# Designing a minibinder against sporulation protein YabP

The target is sporulation protein YabP from Bacillota.

Target sequence: MAEHSIKLSNRRNMELTGIKNVNNFDEEKIILESEQGNIYIIGQDLHIGTLNLEQGRVALEGNIDIIEYKAPGTDIKAKGKSIINRLLK

Starting binder sequence: MEEIELEANSDFKLDPDVPYAVRFSIKGEILEYNADSVEEISGKRYRLRLAVDDPEDAELVRRAQKRKKLVLLFPITEDGEKEKQGNQLRLQ

The two are predicted to dock like this:
């Protein structure tokens, strides 16, 4: 089981481990998927500084107002679409 | 199918010979499209071209550009798999 943790400094710098995916990344809201459920980070001027989903690590910056965990099974499913460019050489 | 041209600032150098998947977060939805091309305009400024086959998605992509949203770019490997380490760009 991958360990999940959060380090928060000055309500501006957050480092997380155990992250499986990024489901939303707006300047006001970032939603991260973890083994512990989805994590809603609400704030202002949010942006992702480091994104390494292979190691499950995410660093983000901004003004952080709320950190909320949502229980597994109450997830908002992300809608993803991918189009392969068939004209590649 | 609608071709959409986007301009974005990147602190990371993008390679025009590398295919990238572009992930958008807009109006509570995640969209992901492969870029047909990535072109350096100047310094840190890049032009991305995407073919968007869904008119509703095309509207969302244009909204993301108008609002100068952040996007994530993931290199696509030779096997067609998306790399899990991504770079963040800001649309202009």
């Amino acid at each position: 089981m991958a360990e999940h943790s959060i380090k928060l400094s000055n309500r501006r710098n957050m480092e997380l481990t155990g992250i499986k995916n990024v489901n939303n990344f707006d300047e006001e809201k970032i939603i991260l998927e973890s083994e512990q459920g989805n994590i809603y980070i609400i704030g202002q001027d949010l942006h992702i500084g480091t994104l390494n989903l292979e190691q499950g690590r995410v660093a983000l910056e901004g003004n952080i107002d709320i950190i909320e965990y949502k229980a597994p099974g109450t997830d908002i499913k992300a809608k993803g679409k991918s189009i392969i460019n068939r004209l590649l050489k | 199918m609608e071709e959409i041209e986007l301009e974005a600032n990147s602190d990371f150098k993008l390679d025009p010979d590398v295919p990238y998947a572009v992930r958008f977060s807009i109006k509570g939805e995640i969209l992901e499209y492969n870029a047909d091309s990535v072109e350096e305009i100047s310094g840190k400024r890049y032009r991305l071209r995407l073919a968007v086959d869904d008119p509703e998605d095309a509207e969302l992509v244009r909204r993301a550009q108008k609002r100068k949203k952040l996007v994530l770019l993931f290199p696509i490997t030779e096997d067609g798999e998306k790399e899990k380490q991504g770079n963040q760009l800001r649309l202009q």

All structures and binding effects here are computed predictions that only experiments could confirm.

## 1. R23L

What happens when R23L puts leucine on the binder's second strand?

Prediction: The substitution is predicted to be advantageous, and this mutant becomes the template for the next. The starting binder cannot be placed reliably on YabP, whereas the mutant docks with L23 just grazing target F25. With so little direct contact, the benefit may come from removing a long, charged side chain near a hydrophobic surface.

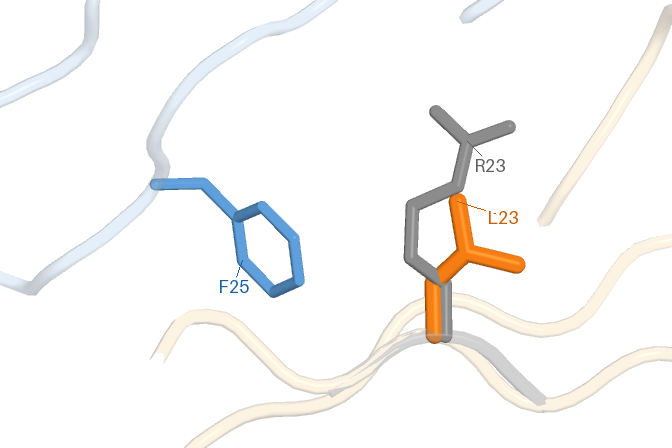
R23L beside target F25, with the old binder laid onto the new pose, the old side chain gray, the new one orange and the target blue. In every panel, a dashed line is a polar contact in that particular model; some don't hold up in repeat predictions, and the text doesn't count them.

## 2. G28M/I30V/K69R

How does the binder respond to G28M/I30V/K69R, which alters two loops and strand 3?

Prediction: The calculation disfavors this mutant. In the template, G28 lies lightly against target N23 and N24, I30 rests on target N23 and F25, and K69 forms a salt bridge with target D26. The mutant has no dependable placement. Methionine might crowd the space glycine leaves open, but no substitution can be singled out.

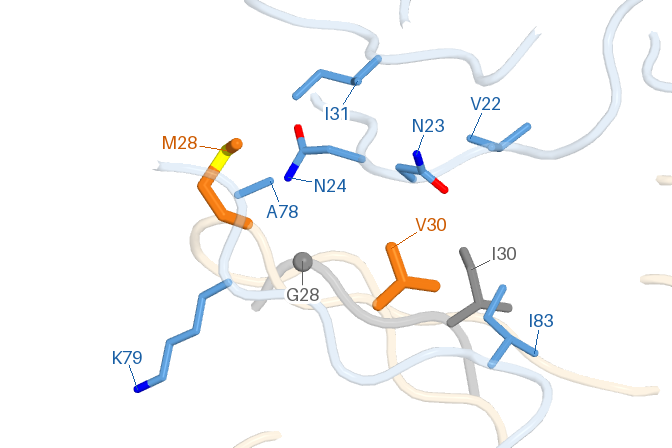
I30V and G28M near target residues including V22, N23, N24 and I83.

## 3. S25A/F74G/Q88T

What follows from shrinking side chains on strands 2, 6 and 7 with S25A/F74G/Q88T?

Prediction: The combination is predicted to be damaging. Template S25 hydrogen-bonds to the backbone of target F25, Q88 does likewise with target I48, and F74 meets target L51. Alanine lacks the hydroxyl, threonine has less reach and glycine has no ring, so any of them could explain why the docking becomes uncertain.

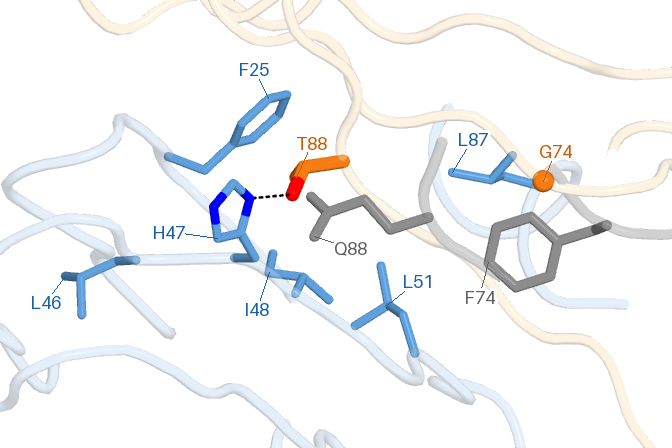
Q88T and F74G with target F25, L46, H47, I48, L51 and L87.

## 4. L70Q/K84L

L70Q/K84L makes a strand 6 position polar and a loop position hydrophobic. What is the effect?

Prediction: The pair is favored by the calculation and joins the template. L70 only brushed the target, while Q70 lies against target H47 and I48 and hydrogen-bonds to the I48 backbone, a bond that binder Q88 gives up. L84 keeps the lysine's contacts with target L53 and E54, including a backbone hydrogen bond to L53. Elsewhere, binder S25 gains a hydrogen bond to target D26. Glutamine's amide plausibly suits the exposed backbone of a target strand, though the credit cannot be divided between the substitutions.

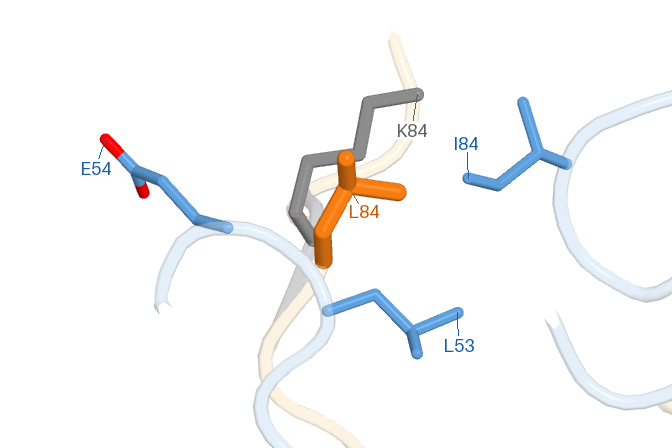
K84L with target L53, E54 and I84, the old binder laid onto the new pose.

## 5. I26A/I30V/D57R

How does I26A/I30V/D57R fare, trimming strands 2 and 3 and reversing a charge on helix 1?

Prediction: This mutant is disfavored. Binder position 26 remains in slight contact with target D26, and position 57 has no consistent partner either way. V30 retains target N23, F25 and I83 but loses K81 and S82. The shorter reach of valine is a possible cause, although the other substitutions could affect the binder's own fold.

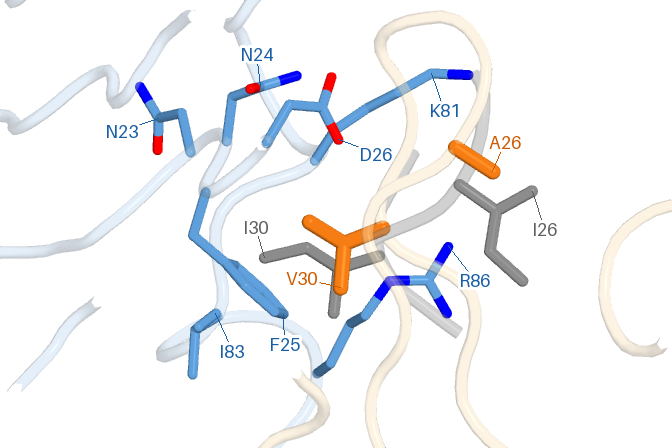
I30V and I26A among target residues including N23, F25, D26, K81 and I83.

## 6. L84A

What does cutting a loop leucine back to alanine with L84A do?

Prediction: L84A is predicted to be damaging. The backbone hydrogen bond to target L53 survives, as does contact with target E54, but the packing against L53 disappears. Among other rearrangements, binder S25 switches a hydrogen bond from target D26 to N24. Position 84 appears to need a side chain long enough to reach target L53, as both leucine and the earlier lysine do.

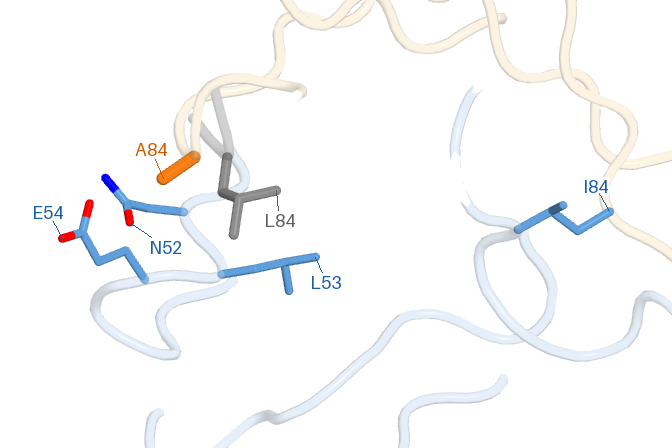
L84A beside target N52, L53, E54 and I84.

## 7. S25L/G86V

What if S25L/G86V enlarges two small residues, on strand 2 and in a loop?

Prediction: The calculation strongly disfavors the pair and finds no convincing bound arrangement. Template S25 hydrogen-bonds to target D26 and the F25 backbone, while G86 pairs its backbone with that of target L51. Leucine cannot replace the hydroxyl, and valine may restrict a loop shape that glycine allows. Either could be responsible.

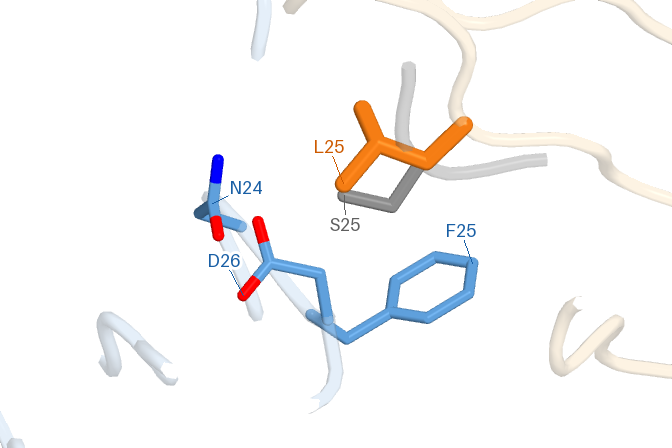
S25L next to target N24, F25 and D26.

## 8. L72H

How is L72H, a histidine on strand 6, received?

Prediction: It is predicted to be severely damaging. Template L72 nestles against target F25 and I48, and this substitution alone leaves the binder without a reliable placement. The likely reason is that histidine brings polar ring nitrogens into a hydrophobic patch whose side chains offer them no hydrogen-bond partners.

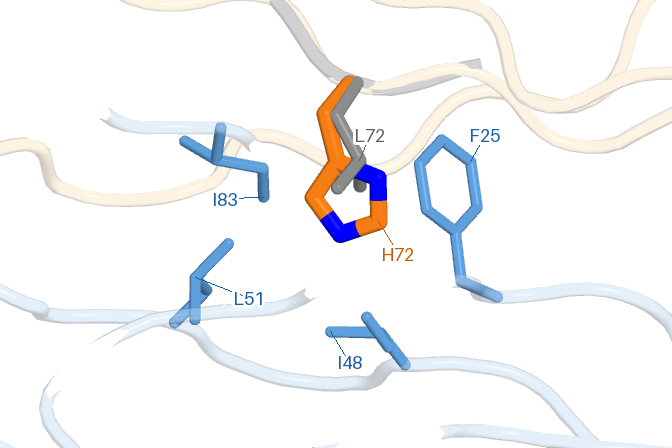
L72H with target F25, I48, L51 and I83, the mutant laid onto the template's pose.

## 9. K69R/Q70L/L72I

What comes of K69R/Q70L/L72I, clustered on strand 6 and the loop before it?

Prediction: This set is strongly disfavored, and its docking is unresolved. It touches three template contacts: K69 with target D26, Q70 with target H47 and I48, and L72 with target F25 and I48. Q70L removes a side-chain hydrogen bond, while the other two keep their chemistry but change shape. Their separate costs are unknown.

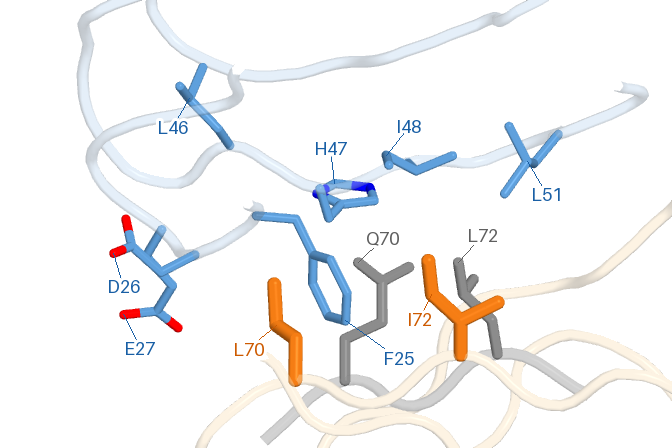
Q70L and L72I facing target residues including F25, H47, I48 and L51.

## 10. L72H/F74M/L84K

Where does L72H/F74M/L84K leave the binder, with two strand 6 changes and the loop lysine restored?

Prediction: Heavy damage is predicted, with no trustworthy model of the complex. In the template, L72 meets target F25 and I48, F74 meets target L51 and I83, and L84 meets target L53 and E54. L72H had a similar effect alone and may suffice here, so this mutant says little about the other two substitutions.

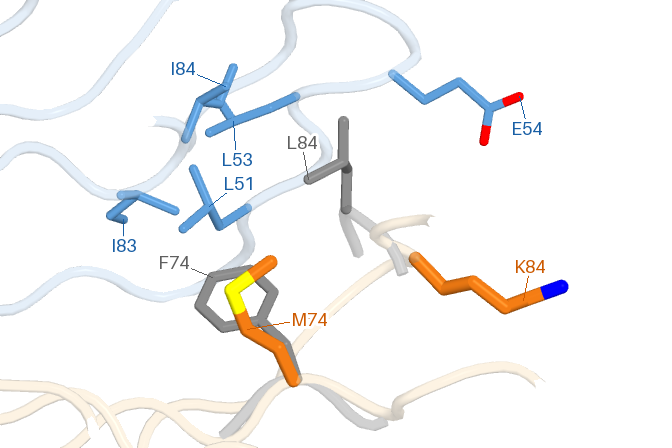
L84K and F74M with target L51, L53, E54, I83 and I84, the mutant laid onto the template's pose.

## 11. K69R/F74Y/K82V

K69R/F74Y/K82V replaces two loop lysines and adds a hydroxyl on strand 6. What results?

Prediction: The mutant is strongly disfavored by the calculation and cannot be docked with confidence. Template K69 pairs with target D26, F74 sits against target L51 and I83, and K82 hydrogen-bonds to the backbone of target I83. Tyrosine's hydroxyl may suit those hydrophobic neighbors poorly, and valine has no side-chain donor. Every mutant containing K69R loses its placement, but that substitution never appears alone.

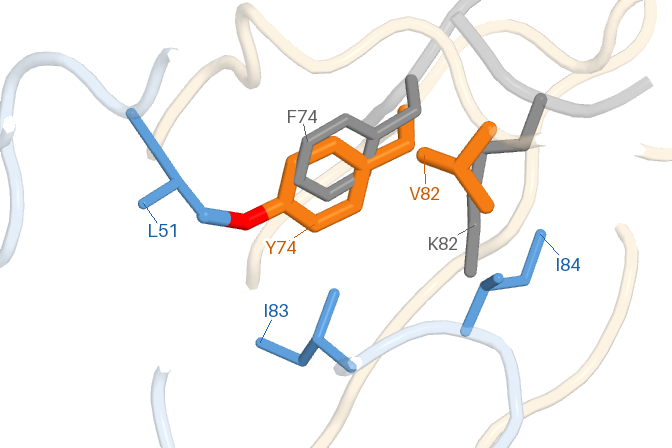
F74Y and K82V near target L51, I83 and I84.

## 12. F74K/K82E

What happens when F74K/K82E adds a charge to strand 6 and reverses one in a loop?

Prediction: The pair is predicted to be highly damaging. The binder shifts, and neither new residue holds a lasting contact. Position 74 loses target L51 and I83, and position 82 loses its bond to the target I83 backbone. Both losses make chemical sense, since lysine is a poor substitute for a hydrophobic ring and glutamate's charged side chain cannot donate a hydrogen bond. Either may drive the outcome.

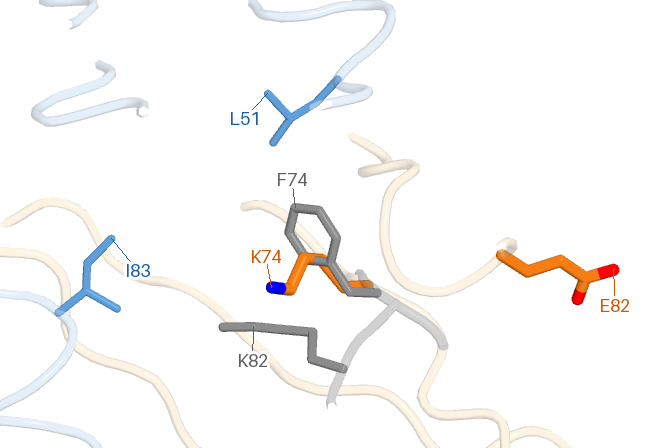
F74K and K82E with target L51 and I83.

## 13. S25K

How does S25K, a long, charged side chain on strand 2, compare with the template?

Prediction: The calculation disfavors it. K25 still leans on target F25, but trades serine's hydrogen bonds to target D26 and the F25 backbone for one to N24. Binder Q70 also moves its bond from the backbone of target I48 to that of L46. A short hydroxyl seems to fit best here, and new contacts from binder F12 to target G49 and T50 do not compensate.

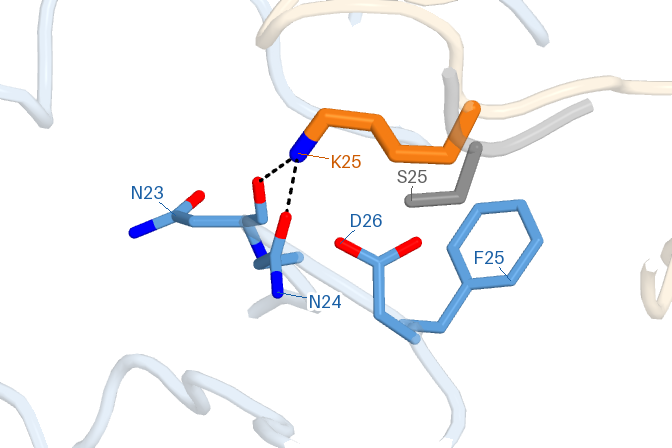
S25K alongside target N23, N24, F25 and D26.

## 14. L72M

What is the effect of L72M, a methionine on strand 6?

Prediction: L72M is predicted to be tolerated, with essentially no change, so the template keeps leucine. M72 holds target F25 and I48 and also reaches L51, while binder I30 loses target N23 and binder L84 loses its packing against target L53. Set beside L72H, this suggests that position 72 needs hydrophobic character but allows some freedom of shape.

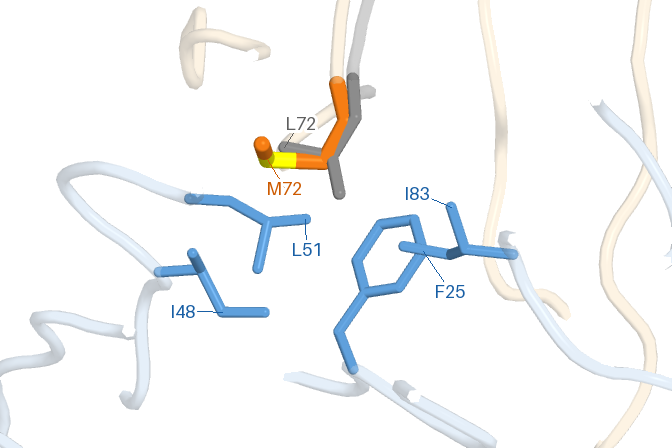
L72M among target F25, I48, L51 and I83.

## 15. S25A/I30V/K69R

What do the three conservative substitutions in S25A/I30V/K69R add up to?

Prediction: Together they are strongly disfavored, leaving no well-defined binding mode. Alanine removes the hydroxyl that bonds to target F25 and D26, valine shortens a side chain resting on target N23, F25 and K81 through I83, and arginine reshapes the salt-bridge partner of target D26. All three act around the same target strand, so small disturbances may accumulate.

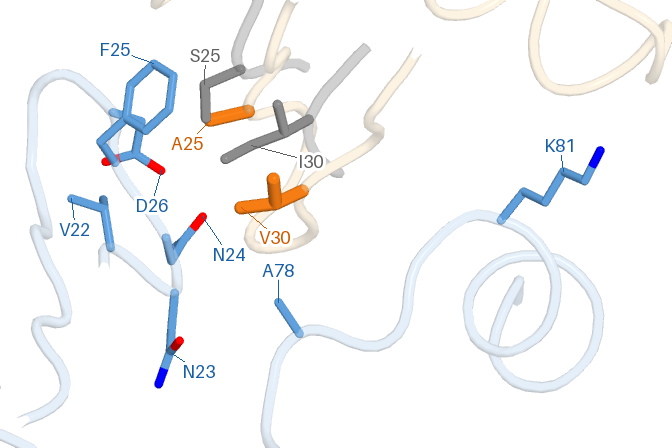
I30V and S25A near target residues including N23, N24, F25, D26 and K81.

## 16. F74W

How does F74W, a larger aromatic ring on strand 6, perform?

Prediction: Tryptophan is predicted to be damaging. It keeps target L51 and I83 and adds L53 and L87, but the binder shifts. Binder L84 no longer nestles against target L53, and binder I30 loses target S82. The bigger ring probably gains its contacts at the expense of the fit elsewhere.

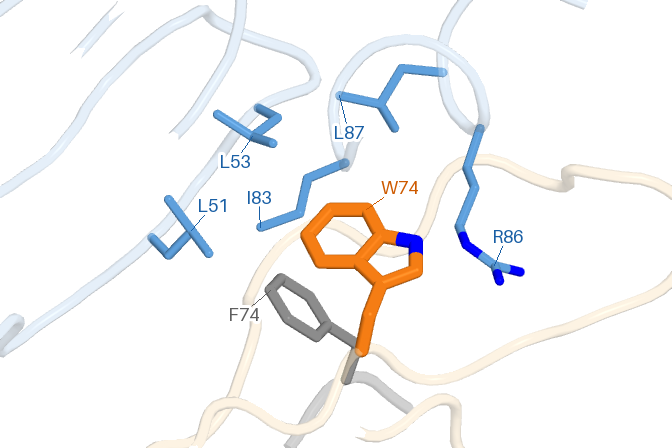
F74W with target L51, L53, I83, R86 and L87.

## 17. V71I/Q85V/Q88A

What does V71I/Q85V/Q88A do, spanning strands 6 and 7 and the loop between them?

Prediction: This mutant is predicted to be highly advantageous and becomes the template. V85 keeps the glutamine's contact with target N52 and adds E54. I71, like the valine before it, only skims target F25, and A88 lightly touches target I48 and G49 where glutamine pressed against G49. Valine favors an extended backbone and might steady the neighboring backbone bonds to target L51 and L53. Still, no substitution is isolated, and the contacts hardly explain so large a gain, especially as binder R90 loses a salt bridge to target E27.

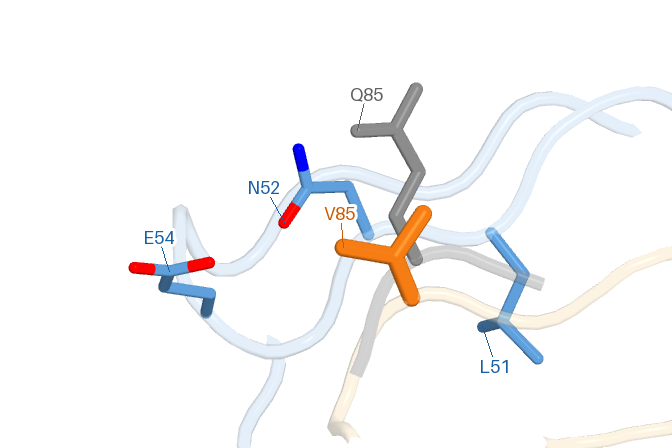
Q85V beside target L51, N52 and E54.

## The resulting design

The best design overall is mutant 17, which carries R23L/L70Q/V71I/K84L/Q85V/Q88A. The calculation strongly favors it over the starting binder and models its interface with confidence.

Final binder sequence: MEEIELEANSDFKLDPDVPYAVLFSIKGEILEYNADSVEEISGKRYRLRLAVDDPEDAELVRRAQKRKKQILLFPITEDGEKELVGNALRLQ

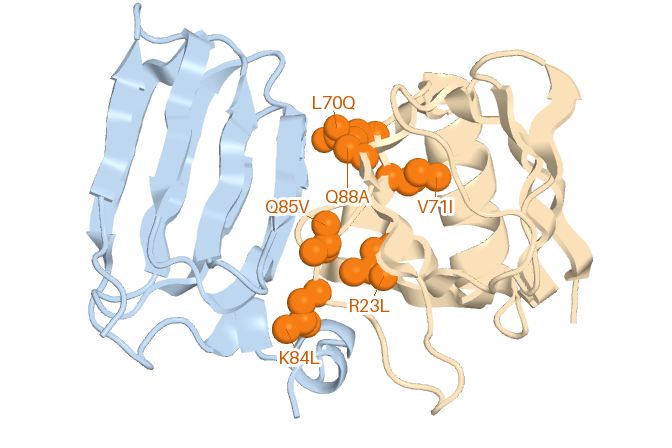
The whole final complex, with YabP pale blue, the binder pale orange and the side chains that differ from the start as orange spheres.

## What YabP wants from a binder

The predictions favor a hydrophobic center over target F25, I48 and L51. Binder position 72 takes leucine or methionine, and position 74 does best with phenylalanine. Nearby, binder I30 covers target N23 and F25, and leucine is preferred to arginine at binder position 23.

Around that center, the favored design has well-placed polar groups. Binder S25 hydrogen-bonds to target D26 and the F25 backbone, and the backbone of binder G28 bonds to target N24 and D26. Binder K69 forms salt bridges with target D26 and E27, while binder Q70 bonds to the backbone of target I48.

The binder's L84, V85 and G86 run along target L51 through E54, combining backbone hydrogen bonds with side-chain packing, and binder K82 rests against target L87. Support for the residues at binder positions 28, 30, 69, 70, 82, 85 and 86 comes only from modelled contacts and combined substitutions, so it is less certain.

The predictions argue against histidine at binder position 72, tryptophan at 74, lysine at 25 and alanine at 84. More broadly, they favor keeping the center nonpolar and preserving the hydrogen bonds around it over simply adding contacts.